# Antibody recognition of an IS200/IS605 family transposase

How does an antibody grip a surface that is both greasy and positively charged? The site on this IS200/IS605 family transposase from Parasutterella combines a helical face, bearing L86, C89 and F93, with a neighboring loop and many lysines and arginines. Covering nonpolar atoms releases water, but covering a charge strips away hydration that the binder must replace.

Target sequence: MQLSTGSHCVINLKAHLIFVVAYRRKVISSTILERLKEIFADLCLRDQVRPLECSQEEDHVHLLISYPPTICFSNLVRKLKTISSLKICQEFFNQIRRMLWGKRFWTKSYCVI

Starting antibody Fv: VH: QVQLVQSGAEVKETGESLNISCKVSGNTDTGDIISWVRQMPGNGLEWMGRINIGRSDTNYRPSFQGHVTISADKSTSTAYLQWRSLKASDTAMYYCARMIFEIDEDTDVIYTYYIWGQGTMVTVSS VL: EIVMTQSPLTLPVTPGAPASISCRSSQSLLFSNGYSYLDWYLQKPGQSPQLLIYLTSKRYSGVPDRFSGSGSGTDFTLKISRVEAEDVGVYYCMQDLDYVDFGQGTRLEIK

This is the structural model for those sequences.
Amino acid sequence: MQLSTGSHCVINLKAHLIFVVAYRRKVISSTILERLKEIFADLCLRDQVRPLECSQEEDHVHLLISYPPTICFSNLVRKLKTISSLKICQEFFNQIRRMLWGKRFWTKSYCVI
Amino acid sequence: QVQLVQSGAEVKETGESLNISCKVSGNTDTGDIISWVRQMPGNGLEWMGRINIGRSDTNYRPSFQGHVTISADKSTSTAYLQWRSLKASDTAMYYCARMIFEIDEDTDVIYTYYIWGQGTMVTVSS
Amino acid sequence: EIVMTQSPLTLPVTPGAPASISCRSSQSLLFSNGYSYLDWYLQKPGQSPQLLIYLTSKRYSGVPDRFSGSGSGTDFTLKISRVEAEDVGVYYCMQDLDYVDFGQGTRLEIK
Repeated sequence: MQLSTGSHCVINLKAHLIFVVAYRRKVISSTILERLKEIFADLCLRDQVRPLECSQEEDHVHLLISYPPTICFSNLVRKLKTISSLKICQEFFNQIRRMLWGKRFWTKSYCVI
Repeated sequence: QVQLVQSGAEVKETGESLNISCKVSGNTDTGDIISWVRQMPGNGLEWMGRINIGRSDTNYRPSFQGHVTISADKSTSTAYLQWRSLKASDTAMYYCARMIFEIDEDTDVIYTYYIWGQGTMVTVSS
Repeated sequence: EIVMTQSPLTLPVTPGAPASISCRSSQSLLFSNGYSYLDWYLQKPGQSPQLLIYLTSKRYSGVPDRFSGSGSGTDFTLKISRVEAEDVGVYYCMQDLDYVDFGQGTRLEIK
């Protein structure tokens, strides 16, 4: 179904994804970060991607993943950004709405392998 | 399919208490935000307030604060609108409305809109 | 709170003719992204309100293209290019940036 177990050269790849909060505002509390970790983990696992670490530095959220070579990165990143922003804005509506209303939650993201 | 199902019509007398409900069925979400909207006979729509079911955060329009209580039961995904003592002026249709969060494809901006329940008619005789 | 003022309050229209409904807000609904956060809802007789237009001019899924919205800041317009019998009802403009504020409603009638 997936890659045959007869392949001796299958290598799980690692990538460091960085997501930047739009307008460089300090909107992510520790509670929001913990919820982001849960959301990212769930989405990754649905795509057979293993989340290894997730941390925050200022307005950056760092996600280290282990992934199979068959994954489409652009689709994964789009899903991670879209779904996380919708869930966080909804679940933390009163905390976030005035700061982010009418704006994107995330800016551009980039992958670092 | 997500639907809002409101409790049935109520006929009450002045001074009685009342609790009407709005159940979110289908793909429920821990962050559902439910508003209550009043429509007095022959009049337009008046937003009363809202609740985030999962966080129990409420926001009231100031003119309704203290006159009604908005609450929720997270385990049943149900929002409530409650009166301790009804007045004849409380006669109205009451809608619940669920806030839907979407991303606009053209701008990547998050916007919201409402899906409405069927309404609960409350009649208060004096 | 933002006062939303609609005109006209009653709009009799010959079938097939165009219709236009105005909405004015007491404060600007324009954000730095260039969009104005003004929505239009239709409440058909005996029904709950339903979304027609969001972000001033964007049609919600399934809304016929004879409906269009325009405006910016404080002045907004909903237009129906050719009114049909099914368009009868009360039209509300709405904003929900903090509180939710509705216009008084415009009752569209076939004459």

Every structure and binding effect described here is computed, not measured. Binder residues are marked HC (heavy chain) or LC (light chain) and numbered sequentially along each chain; unmarked residues belong to the target. Each mutant is compared with the parent, the best design up to that point.

## 1. HC R55Y and HC D108Y

This pair of changes is predicted to boost binding. In CDR-H2, HC R55 lies against F92, whereas the tyrosine rests on E91. In CDR-H3, HC D108 touches R104, while its replacement spreads across K81, T82, R104 and K108. A broad ring plausibly suits the hydrocarbon stems of these basic residues, although neither change can be credited alone. The mutant becomes the parent.

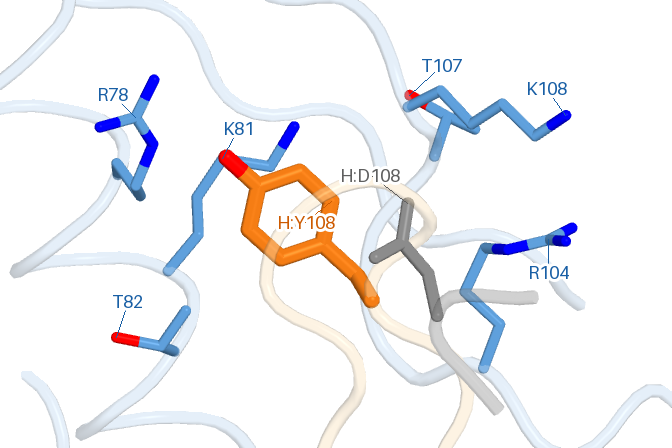
HC D108Y near K81, T82, R104 and K108, with the old side chain gray, the new one orange and target residues blue. Here and below, any dashes link polar atoms that lie close in one sampled model; the text counts only contacts that most of the models share.

## 2. HC I33D and HC V109P

The mutant is far inferior by the score. In the parent, HC I33 of CDR-H1 sits against F93, and HC V109 of CDR-H3 only grazes K103 and R104. Aspartate would bring charge to an aromatic ring, and proline could constrain the loop, but no reliable pose emerges to test either explanation. The parent stays.

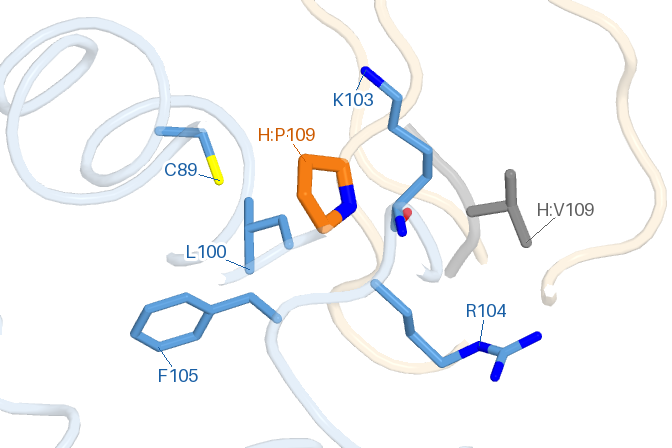
HC V109P near K103 and R104, with the mutant laid onto the earlier design's pose.

## 3. LC F31E

This CDR-L1 change is predicted to be helpful. The phenylalanine covers W101 and K103; the glutamate keeps only K103. No salt bridge appears, but a negative charge may suit this basic loop. Elsewhere, HC N52 regains a hydrogen bond to the E91 backbone, and HC V109 settles against R104. The change is carried forward into a new parent.

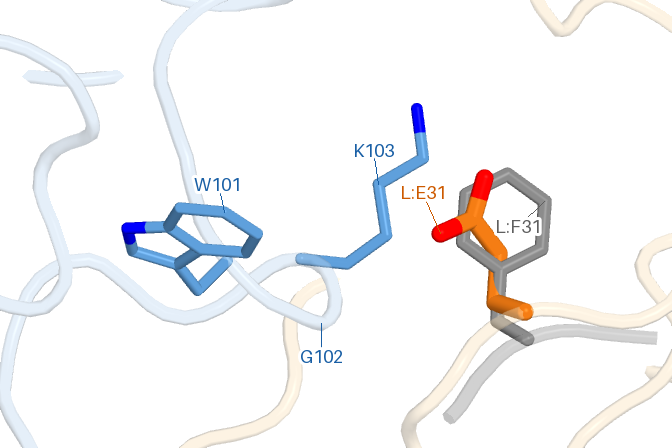
LC F31E beside target residues W101, G102 and K103.

## 4. HC I33D

Alone, this change is predicted to bind much worse. Aspartate scarcely reaches F93, which isoleucine covers, and the hydrogen bonds from HC G31 to Q90 and HC N59 to N94 disappear. Exchanging a nonpolar contact for a carboxylate is the likely cause, and could by itself explain mutant 2. Isoleucine stays.

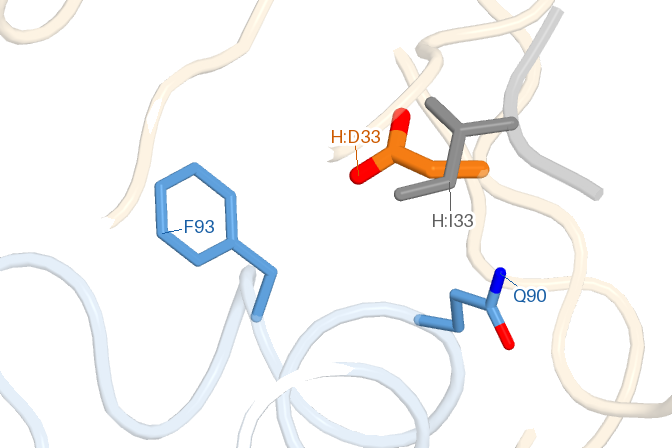
HC I33D beside Q90 and F93.

## 5. HC M99E and LC N33D

Together these changes are predicted to diminish binding sharply. HC M99, in CDR-H3, gives up F93 for a salt bridge to R97. LC N33, in CDR-L1, trades its packing and backbone hydrogen bond with G102 for a salt bridge to R104. HC I33 and HC R50 also leave F93, suggesting that the new ion pairs cannot repay the uncovering of that ring. Neither change is kept.

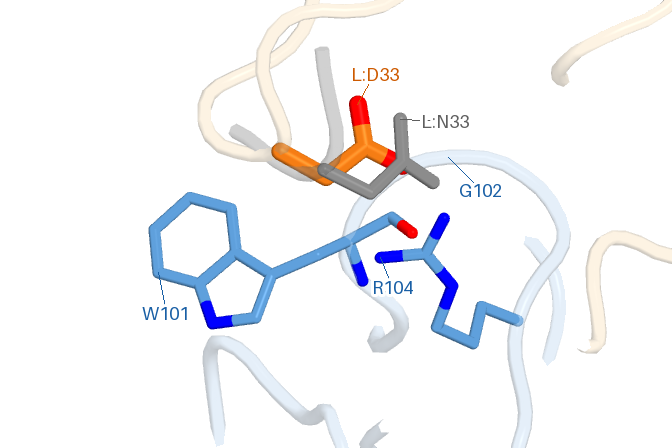
LC N33D near W101, G102 and R104, with the old binder laid onto the new pose.

## 6. HC Y108D and LC L97T

The predicted effect is very harmful. Restoring aspartate at HC 108 exchanges packing on K81 and T82 for contact with R104. In CDR-L3, LC L97 only brushes R97 and K103, while the threonine mutant makes a backbone hydrogen bond to R97. That gain may be too small to offset the missing ring and several lost CDR-H2 contacts. The parent stands.

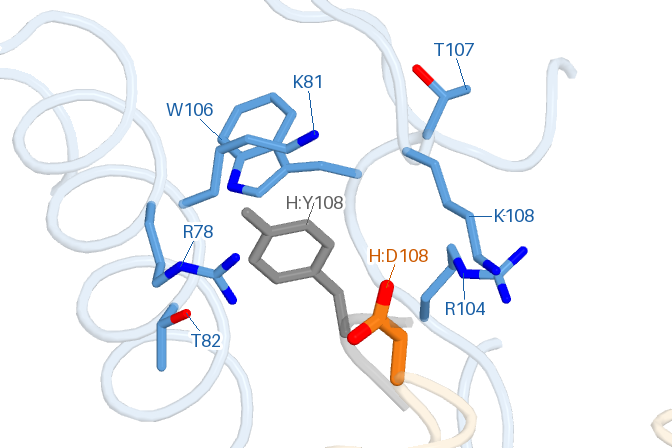
HC Y108D among K81, T82, R104 and K108.

## 7. HC F101L and HC Y108R

This double mutant is predicted to bind far worse and is set aside. HC F101, in CDR-H3, spans C89, Q90 and F93; leucine keeps C89 and Q90 but misses F93. Arginine at HC 108 abandons K81 and T82 and hardly meets R104. Lost aromatic packing and repulsion among positive charges could both contribute.

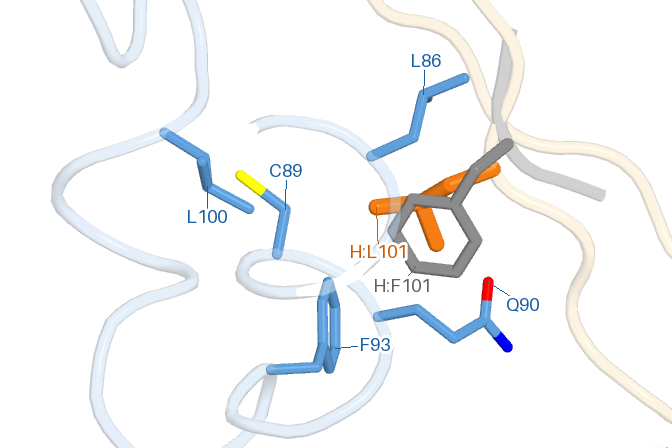
HC F101L facing C89, Q90 and F93.

## 8. HC I33F and HC Y108G

By the score, this combination is greatly inferior, so the parent remains. Phenylalanine may be too bulky where HC I33 meets F93, and glycine removes the side chain that covers K81 and T82. Without a dependable model of the complex, both explanations are conjecture.

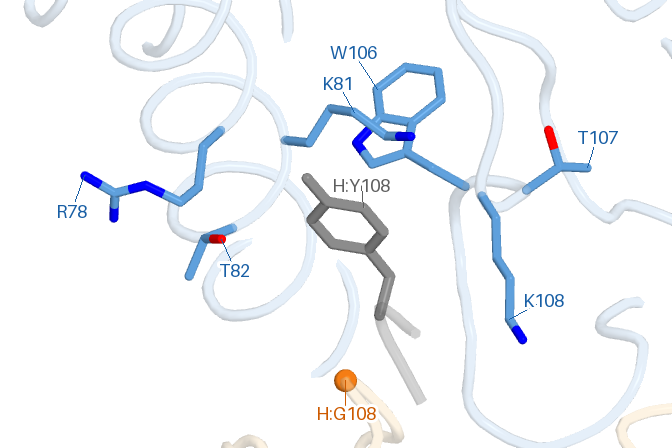
HC Y108G near K81, T82 and W106.

## 9. HC F101L and LC L97I

A large loss of binding is predicted. Leucine at HC 101 again holds C89 and Q90 without reaching F93, while isoleucine at LC 97 remains a marginal neighbor of R97. The HC N59 hydrogen bond to N94 also goes. Since the light-chain change is conservative, suspicion falls on the missing phenyl ring, though HC F101L is not isolated. Both changes are dropped.

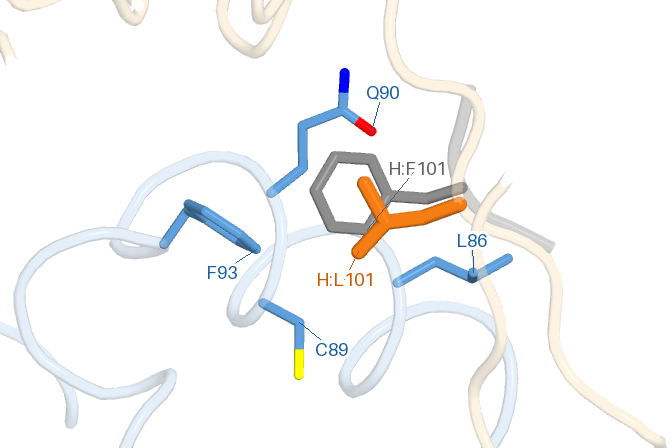
HC F101L beside L86, C89, Q90 and F93.

## 10. HC M99F and HC F101D

These CDR-H3 changes are predicted to be severely harmful and are not kept. Both original residues rest on F93, and HC F101 also covers C89 and Q90. The mutant cannot be placed with confidence, but a rigid ring replacing flexible methionine and a charge facing nonpolar atoms are both plausible liabilities.

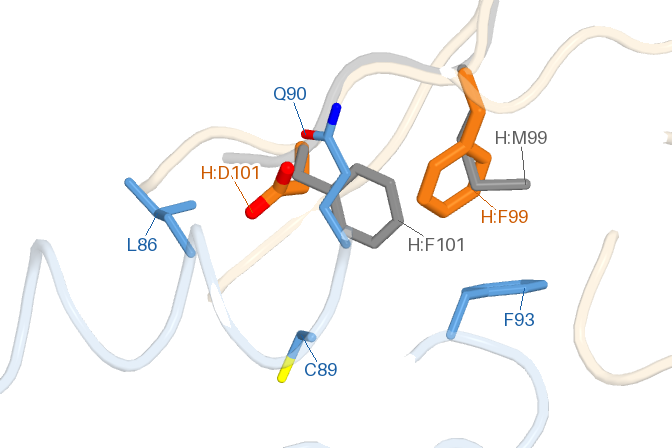
HC F101D and HC M99F near C89, Q90 and F93, with the mutant laid onto the earlier design's pose.

## 11. HC Y108D and LC N33D

Predicted binding is much worse with these two aspartates. HC D108 forms a salt bridge to K81 and touches R104, but leaves T82. LC D33 loses asparagine's hydrogen bond to the G102 backbone, perhaps because a carboxylate cannot donate one, and LC S32 loses its bond there too. As in mutant 5, added ion pairing appears insufficient. The parent is retained.

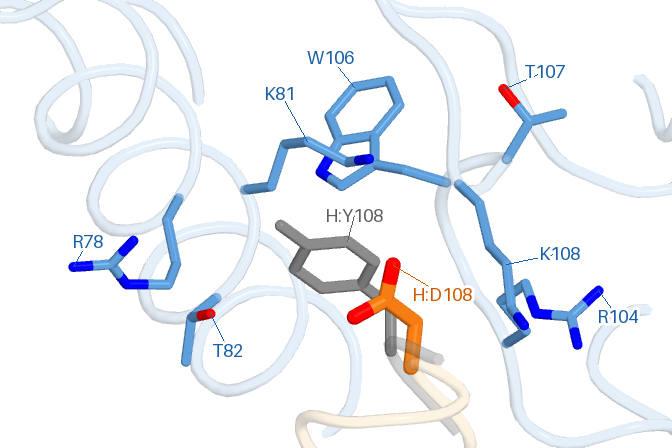
HC Y108D near K81, T82 and R104.

## 12. HC G31D and HC Y108N

The mutant is far inferior to the parent by the score and is discarded. HC G31, in CDR-H1, hydrogen bonds to Q90 through its backbone, an approach that a side chain might obstruct. Asparagine offers K81 and T82 less surface than tyrosine does. No trustworthy pose is available to confirm either idea.

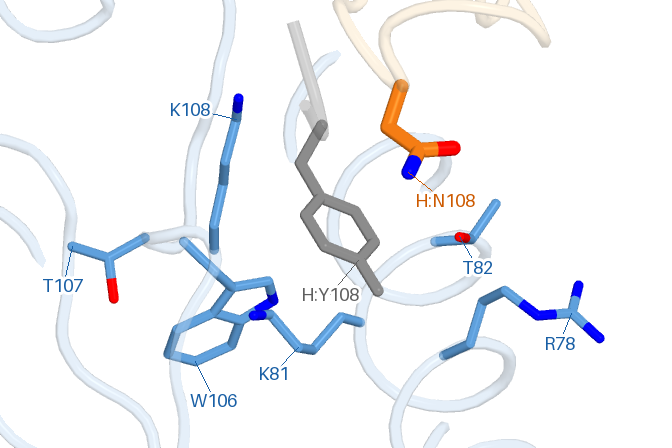
HC Y108N near K81, T82 and W106.

## 13. LC D98E

This CDR-L3 change is predicted to be harmless, with no clear gain. Aspartate forms salt bridges with R97 and R98. The longer glutamate keeps the R98 bridge and makes a backbone hydrogen bond to R97, while LC D96 takes over the R97 bridge. Both arginines still have acidic partners, which probably explains the tolerance. The parent keeps aspartate.

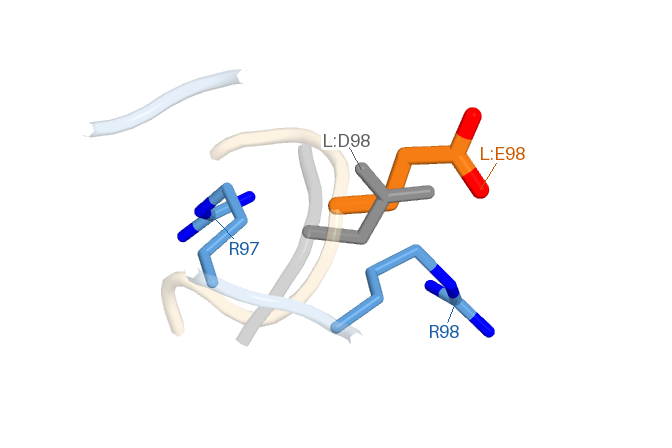
LC D98E beside R97 and R98.

## 14. HC N59Q and HC Y108Q

The two glutamines are predicted to diminish binding greatly. In CDR-H2, lengthening HC N59 breaks its hydrogen bond to N94 and leaves only a glancing contact with R97. HC Q108 skims R78 and R104 instead of resting on K81 and T82. Either loss could be responsible, and neither change is adopted.

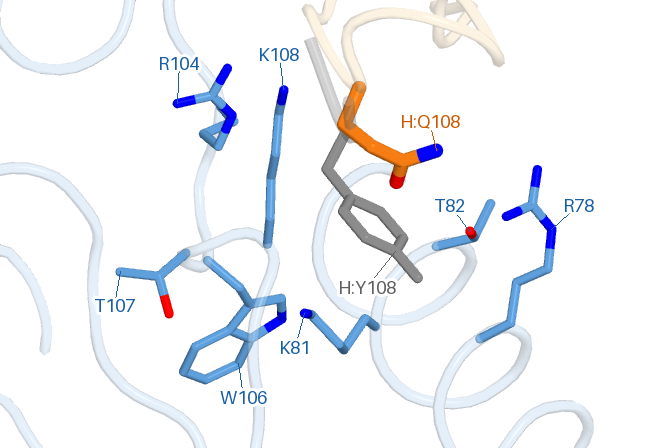
HC Y108Q among R78, K81, T82 and R104.

## 15. HC Y108L

Leucine is predicted to bind about as well as tyrosine. It keeps K81 and meets W106 in place of T82, while HC T107 loses contact with K108. Substantial nonpolar surface therefore seems to be enough here, even without a ring. The parent is unchanged.

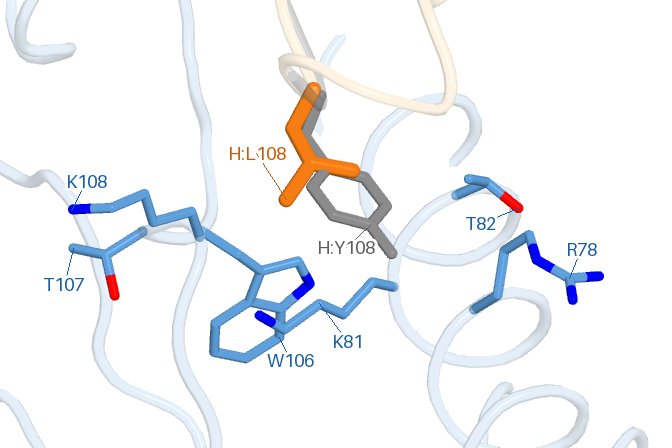
HC Y108L near K81, T82 and W106.

## What the target asks of a binder

The best design is mutant 3, carrying HC R55Y, HC D108Y and LC F31E. It is predicted to bind far better than the starting antibody, with a confidently modelled interface.

Final sequence: VH: QVQLVQSGAEVKETGESLNISCKVSGNTDTGDIISWVRQMPGNGLEWMGRINIGYSDTNYRPSFQGHVTISADKSTSTAYLQWRSLKASDTAMYYCARMIFEIDEDTYVIYTYYIWGQGTMVTVSS VL: EIVMTQSPLTLPVTPGAPASISCRSSQSLLESNGYSYLDWYLQKPGQSPQLLIYLTSKRYSGVPDRFSGSGSGTDFTLKISRVEAEDVGVYYCMQDLDYVDFGQGTRLEIK

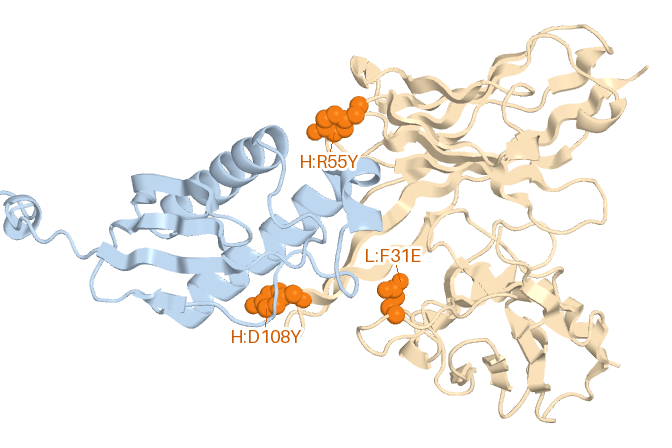
The whole final complex, with the target pale blue, the binder pale orange and side chains that differ from the start as orange spheres.

The predictions favor a nonpolar cover for F93, built from HC I33, HC M99 and the ring of HC F101, which also reaches C89 and Q90. Near K81, they favor a large hydrophobic side chain at HC 108, either tyrosine or leucine. Acidic residues suit the basic margins: glutamate at LC 31 beside K103, and aspartate or glutamate at LC 98 beside R97 and R98.

The favored design also keeps hydrogen bonds from HC G31 to Q90, HC N59 to N94 and LC N33 to G102, although these positions are only altered in pairs of changes. The clearest thing to avoid is a carboxylate at HC 33, facing F93. The paired changes also argue, less directly, against small or strongly polar replacements at HC 108, and against giving up close packing or a backbone hydrogen bond to gain a salt bridge.